Substitutions in a minibinder for a bacterial winged helix DNA-binding protein

An arginine on one of the target's helices points into a cluster of acidic and hydrophobic binder side chains, with a loop phenylalanine nearby. The target is a bacterial winged helix DNA-binding protein, possibly just one domain of it, and the 86-residue binder meets it with its first two helices. All structures and changes in binding described here are computed, and none has been checked by experiment.

Target sequence: MKITPNSQTRISYGLLFVIVRLQELERKTHTYGTDEPLFIAEIHMVKAIREHPEAHLTALADRLGVTKGAVSQLVKKLEEKGMIVKDRDPANRARVVLSLTAKGEKAYALHERAHRDFDDLVEGLLQEATAEERAFLQDFISRLTRALDRFSTVKE

Starting binder: SVDPEALYIEMNKKKMELLDRAEALGDVELYERIFDRFVEAMRKLEKEMIEDGTQEALEELKEELYELAEEFEEEVEELEEEAAAQ

Here is the predicted structure of the unmutated complex.
Amino acid sequence: MKITPNSQTRISYGLLFVIVRLQELERKTHTYGTDEPLFIAEIHMVKAIREHPEAHLTALADRLGVTKGAVSQLVKKLEEKGMIVKDRDPANRARVVLSLTAKGEKAYALHERAHRDFDDLVEGLLQEATAEERAFLQDFISRLTRALDRFSTVKE
Amino acid sequence: SVDPEALYIEMNKKKMELLDRAEALGDVELYERIFDRFVEAMRKLEKEMIEDGTQEALEELKEELYELAEEFEEEVEELEEEAAAQ
Repeated sequence: MKITPNSQTRISYGLLFVIVRLQELERKTHTYGTDEPLFIAEIHMVKAIREHPEAHLTALADRLGVTKGAVSQLVKKLEEKGMIVKDRDPANRARVVLSLTAKGEKAYALHERAHRDFDDLVEGLLQEATAEERAFLQDFISRLTRALDRFSTVKE
Repeated sequence: SVDPEALYIEMNKKKMELLDRAEALGDVELYERIFDRFVEAMRKLEKEMIEDGTQEALEELKEELYELAEEFEEEVEELEEEAAAQ
């Protein structure tokens, strides 16, 4: 009697399933305890504003890995959702200062509490693995990463 | 015959494309519908891949996925046209 059908599943399928799961985690919207769903880019902007209150829009764009135009659109959307406010710097009226509203602070706090370090997840799965099993896995992942770089150039 | 790995990769790419377009429209409800519907359908394909499903089952899922993708493509295109006409 076959106990688990997974004994026939190709490793390559499993890798695809994991990749797709990571994309889903990255792309899923959440309300973060507010009345407005947020795209992942929006909550990351909320975090950046909260943690770097003196940063210019250009610095925020660099930190988030997006264009200045994309940052402007994110700021506009977050203002519309009531997550942030724009103010003038009292010392320099030409400078825009971004800060979180109470709703934005709530979203930030819940995102930080719900956020689970991927390393902690992986370490939890490996807590009973031997040193040899860990070394094999590290080596396999390293070799796969390198092979994928070469594979994409050969396919051209 | 249906190559389930190729179908899985193709549909994941289509899902991501539609999500990008819904996000650009700022339409969270459309975004969440695309996300949930594709995730559900792709889990069915994963199950068939794990269980080494028949070609008949894979053909049926392929038709389901393509119909899903076409329905959202038409909805996204219509909303994009409306936004451009503003």

That arginine is the target's Arg27. Each mutant is compared with the parent, the best design so far, and substitutions are always in the binder.

What does Glu23→Ala do in the first helix, where the glutamate forms a salt bridge with target Arg27 and lies against target Phe39?

Result: The modelled interaction is about unchanged, and the parent stays. Alanine still touches Phe39, while the salt bridge and binder Tyr31's hydrogen bond to Arg27 go. Both appear dispensable.

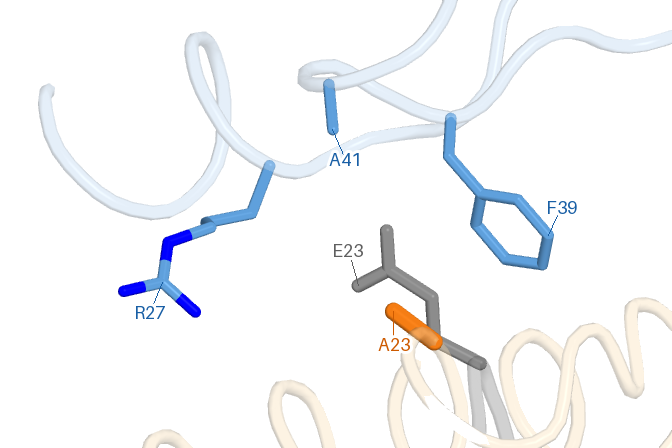
Glu23→Ala near target Arg27, Phe39 and Ala41, with the old side chain gray, the new one orange and target residues blue. Dashes in these pictures mark polar contacts in a single prediction; the description keeps to bonds found in a majority of the models.

How does Glu32→Lys fare, reversing the charge of a second-helix residue that hydrogen-bonds to target Thr29?

Result: It matches the parent in silico and is not kept. The lysine finds no lasting partner, and binder Glu23 trades its salt bridge for a hydrogen bond to the target's Ala41 backbone.

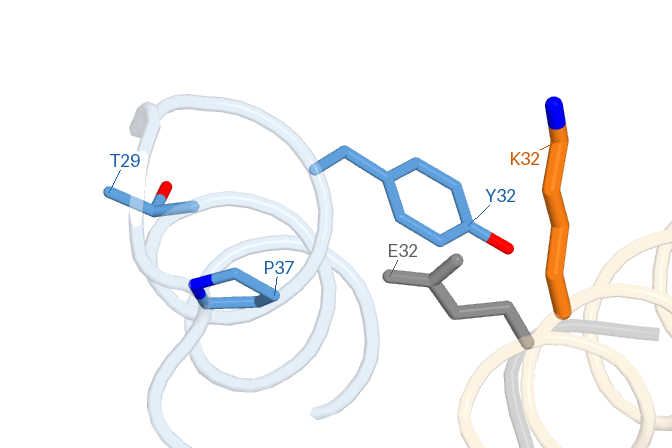
Glu32→Lys with target Thr29, Tyr32 and Pro37.

What follows from Glu5→Phe with Ile9→Ala? In the first helix, Glu5 rests on target Tyr13 and Leu16, and Ile9 on Leu16.

Result: The modelled interaction holds level, so neither is retained. Phenylalanine keeps both contacts and adds target Ser12, while alanine no longer reaches Leu16. A gain and a loss may cancel.

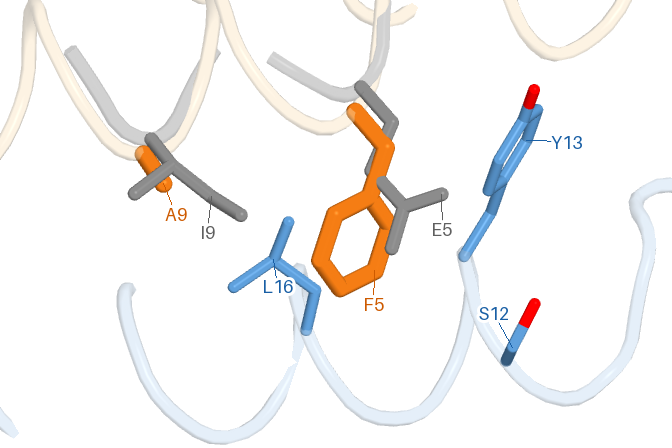
Glu5→Phe and Ile9→Ala with target Ser12, Tyr13 and Leu16.

What is the effect of Lys62→Gln, at a third-helix position with no persistent target contact?

Result: The mutant performs like the parent in silico and is set aside. Glutamine also stays clear of the target, which probably explains the tie.

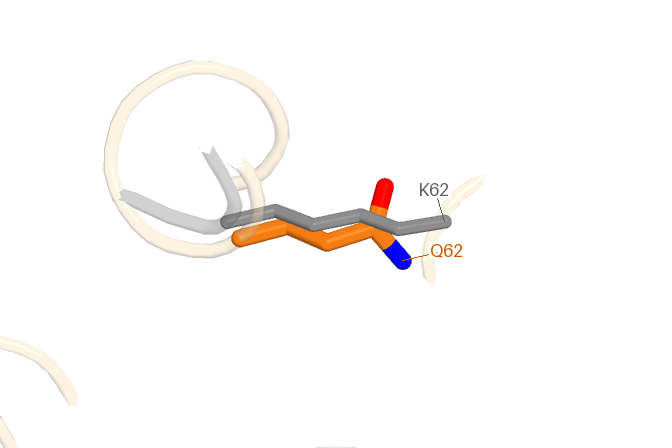
Lys62→Gln, with no target residue near enough to draw.

What happens when Tyr8→Met accompanies Met16→Ile in the first helix? Tyr8 covers target Leu16, Phe17 and Val20, and Met16 lies along target Gln23 and Arg27.

Result: The modelled interaction is much the same, and the parent remains. Met8 covers the same hydrophobic patch, suggesting that a ring is optional there. Ile16 keeps only Arg27, and nearby contacts shuffle, with binder Met42 now touching target Val20.

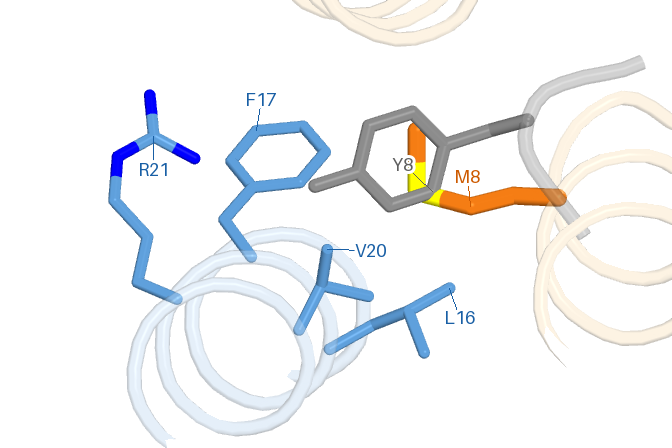
Tyr8→Met with target Leu16, Phe17, Val20 and Arg21.

How does Glu5→Met with Glu32→Lys compare? Glu5 sits against target Tyr13 and Leu16, and Glu32 hydrogen-bonds to target Thr29.

Result: The modelled interaction gets stronger, and this mutant becomes the parent. Met5 keeps the same neighbours, which plausibly suit an uncharged side chain. Lys32 now lies against target Tyr32 and makes a backbone hydrogen bond with it. Binder Asp36 also hydrogen-bonds to that tyrosine, binder Tyr31 moves from target Thr29 to Thr31, and Glu23 leaves Arg27 for the Ala41 backbone. Lysine alone was neutral, so the gain may come from methionine or from the combination.

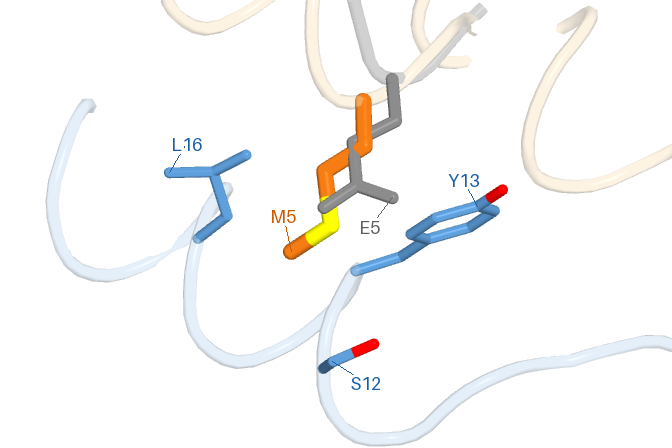
Glu5→Met with target Ser12, Tyr13 and Leu16.

What does Met16→Asn do, putting a short amide where methionine lies along target Gln23 and Arg27?

Result: In silico the two designs are level, and methionine stays. Asparagine hydrogen-bonds to both residues, apparently making up for the lost packing.

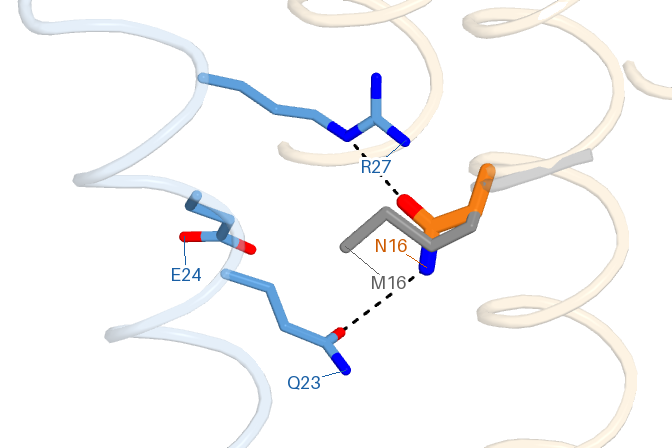
Met16→Asn with target Gln23, Glu24 and Arg27.

What comes of Phe35→Leu in the second helix, where the ring presses against target Glu24, Arg27 and Lys28?

Result: This mutant outperforms the parent in silico and replaces it. Leucine keeps Lys28, gives up the other two and reaches target Tyr32. Binder Tyr31 settles against Arg27, and Lys32 gains a hydrogen bond to the target's Thr31 backbone. The smaller side chain may let the helix fit more closely against this loop.

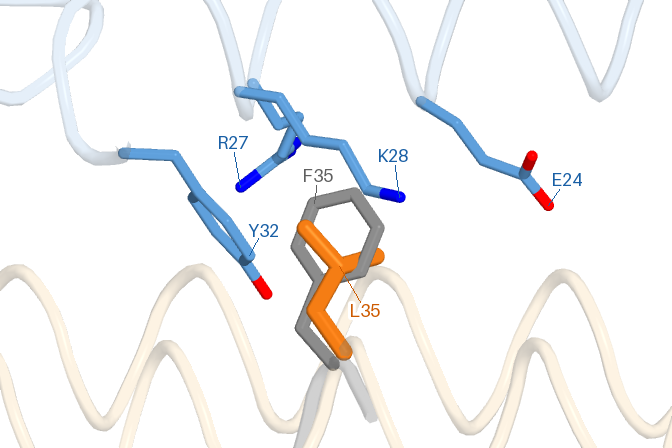
Phe35→Leu with target Glu24, Arg27, Lys28 and Tyr32.

How does Glu46→Ile fare? This second-helix glutamate touches target Phe17 and forms a salt bridge with target Arg21.

Result: The modelled interaction gets far weaker, and glutamate stays. No reliable binding arrangement emerges, so the new contacts cannot be read. Isolating a charged arginine beside a branched hydrocarbon is a plausible cause.

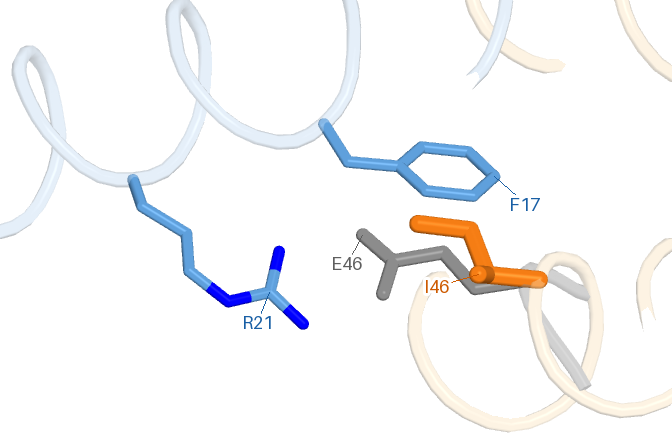
Glu46→Ile laid onto the parent's pose, with target Phe17 and Arg21.

What do Asp36→Val and Arg43→Lys do together in the second helix? Asp36 touches and hydrogen-bonds to target Tyr32, while Arg43 forms a salt bridge with target Glu24 and rests on the like-charged Arg21.

Result: The mutant underperforms in silico and is dropped. Valine only grazes Tyr32, and lysine only grazes Arg21, without the salt bridge. Binder Lys32 also loses its bond to target Thr31. The lost polar contacts may be responsible, but this pair cannot show which substitution matters.

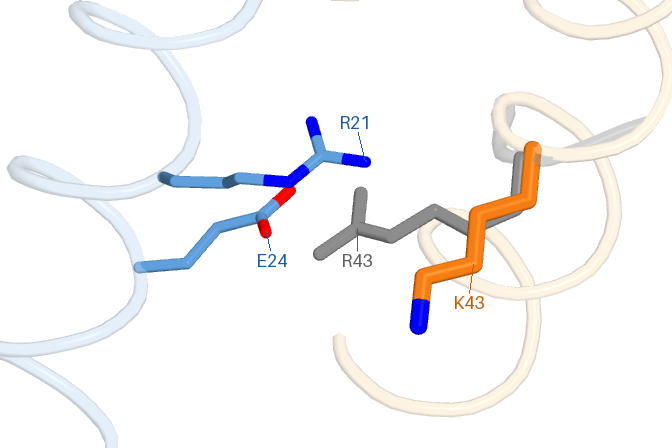
Arg43→Lys with target Arg21 and Glu24.

What about Glu23→Ala with Asp27→Asn? Glu23 now touches target Phe39 and hydrogen-bonds to the target's Ala41 backbone, while Asp27, in a binder loop, just brushes Phe39.

Result: Little changes in the modelled interaction, and the parent stands. Alanine keeps Phe39, asparagine remains marginal, and binder Leu19 slips off target Arg27. The Ala41 bond seems to add little.

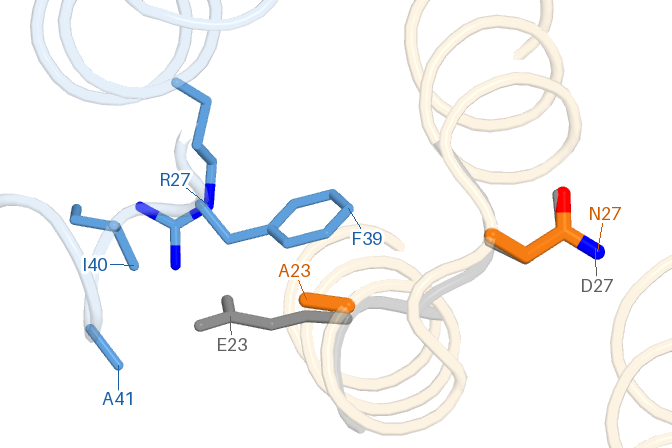
Glu23→Ala and Asp27→Asn with target Arg27, Phe39, Ile40 and Ala41.

How does Met16→Asn behave in the present parent, where methionine still lies along target Gln23 and Arg27?

Result: It ties in silico and is not adopted. Asparagine hydrogen-bonds to Arg27 alone, and binder Tyr31 bonds to that arginine too. Polar contact again seems to serve as well as packing.

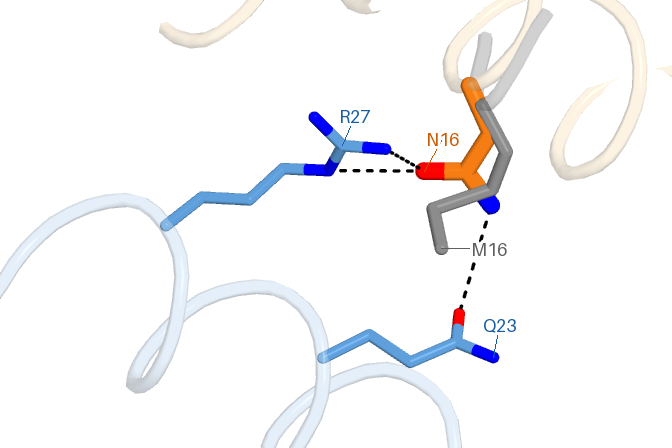
Met16→Asn with target Gln23 and Arg27.

What does Arg43→Met do, removing the charge that pairs with target Glu24 and sits close to target Arg21?

Result: The modelled interaction is essentially unaltered, so arginine stays. Methionine scarcely reaches Arg21, and binder Leu35 picks up Glu24. Relief of repulsion may offset the lost salt bridge. This casts suspicion on Asp36→Val in the earlier pair, though lysine need not behave like methionine.

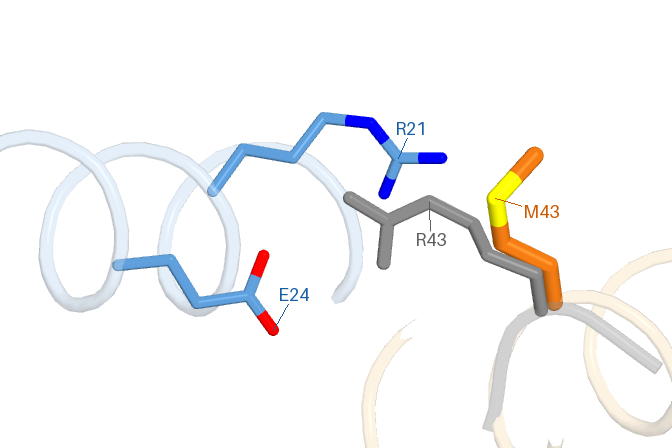
Arg43→Met with target Arg21 and Glu24.

What follows from Lys32→Glu, which restores the starting residue? The lysine hydrogen-bonds to the target's Thr31 backbone, lies against target Tyr32 and makes a backbone hydrogen bond with it.

Result: The modelled interaction gets weaker, and lysine is retained. Glutamate returns to target Thr29, binder Tyr31 shifts back toward Thr29, and Leu35 loses target Tyr32. Lysine therefore helps in this parent, although it was neutral in the starting design, perhaps because its loop contacts depend on the other substitutions.

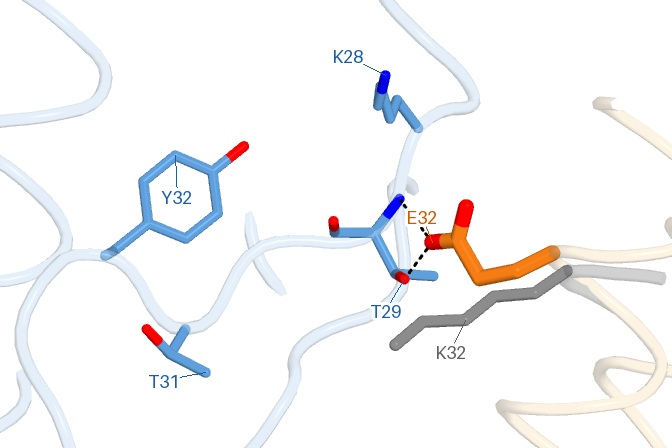
Lys32→Glu with target Lys28, Thr29, Thr31 and Tyr32.

How does Glu23→Tyr with Glu46→Gln compare? Glu23 contacts target Phe39 and the Ala41 backbone, and Glu46 touches target Phe17 and pairs with target Arg21.

Result: The mutant underperforms by a wide margin in silico and is discarded. Tyrosine touches target Phe39, Glu42 and Lys77 and hydrogen-bonds to Glu42, while binder Met16 loses Arg27. Glutamine keeps Phe17 but offers Arg21 only a neutral hydrogen bond. Lost charge at 46 would fit the isoleucine result, though bulk at 23 could also be responsible.

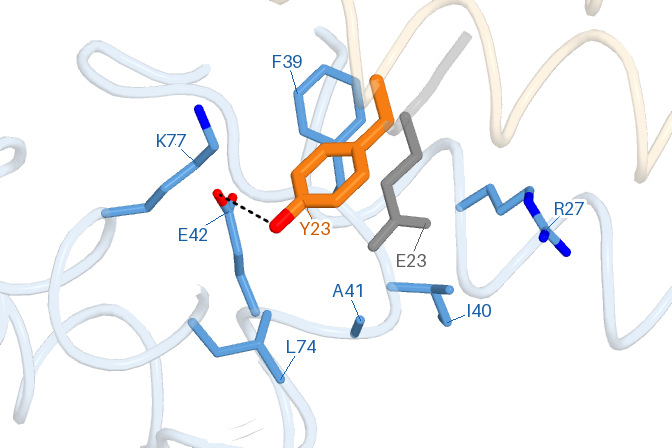
Glu23→Tyr with target Arg27, Phe39, Ile40, Ala41, Glu42, Leu74 and Lys77.

What is the effect of Tyr31→Asp in the second helix, where the ring lies against target Arg27, Thr31 and Phe39?

Result: The modelled interaction becomes much weaker, and tyrosine stays. Aspartate holds no lasting contact and the binder shifts. Its Glu23 leaves Phe39 and Ala41 for Arg27, and its Val28 loses target Pro37. The ring probably fills a space that a short acid cannot.

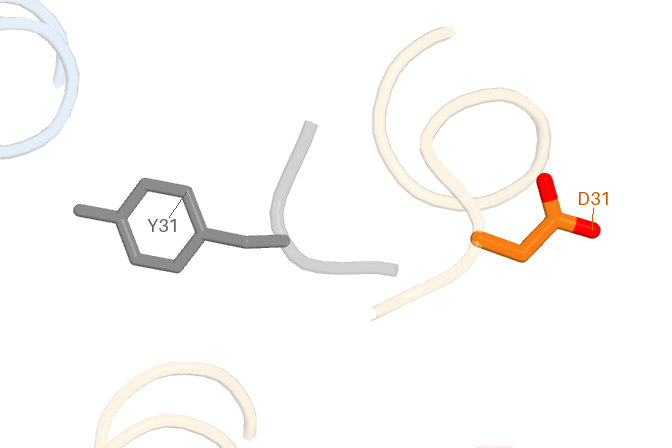
Tyr31→Asp with the old binder laid onto the new pose and no target residue near enough to draw.

What does Glu23→Val do, replacing the residue that touches target Phe39 and hydrogen-bonds to the target's Ala41 backbone?

Result: In silico it underperforms heavily, and the parent is kept. Valine contacts target Pro37, Leu38 and Phe39, but binder Val28 and Tyr31 both lose Phe39, and Lys32 loses its bond to target Thr31. Since alanine is tolerated, the likelier cause is valine's branched shape disturbing the packing, rather than the missing carboxylate.

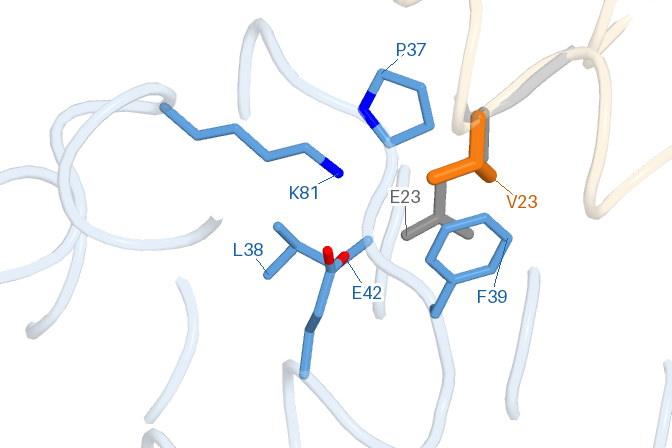
Glu23→Val with the old binder laid onto the new pose, showing target Pro37, Leu38, Phe39, Glu42 and Lys81.

The best design carries Glu5→Met, Glu32→Lys and Phe35→Leu. Its interface is confidently modelled, and its predicted interaction is far stronger than the starting binder's.

Final binder: SVDPMALYIEMNKKKMELLDRAEALGDVELYKRILDRFVEAMRKLEKEMIEDGTQEALEELKEELYELAEEFEEEVEELEEEAAAQ

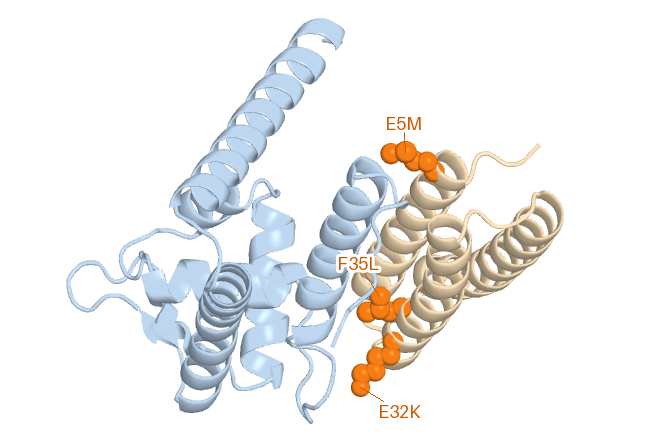
The final complex, with the target pale blue, the binder pale orange and the side chains that differ from the start as orange spheres.

The predictions favor a binder that covers the target's Tyr13, Leu16, Phe17 and Val20 with largely hydrophobic side chains, here Met5, Tyr8, Ile9, Met49 and Ile50, and keeps a glutamate at 46 facing target Arg21. At the other end, they favor the aromatic Tyr31 against target Arg27 and Phe39, with Lys32, the compact Leu35 and probably Asp36 engaging the target's Thr31 and Tyr32 loop.

Position 16 accepts methionine or asparagine, 43 arginine or methionine, and 23 glutamate or alanine, so not every salt bridge is needed. The computed results argue against isoleucine at 46, a short acid at 31, valine at 23 and a return to glutamate at 32. Tyrosine at 23, glutamine at 46, valine at 36 and lysine at 43 also call for caution, though they appear only in paired substitutions.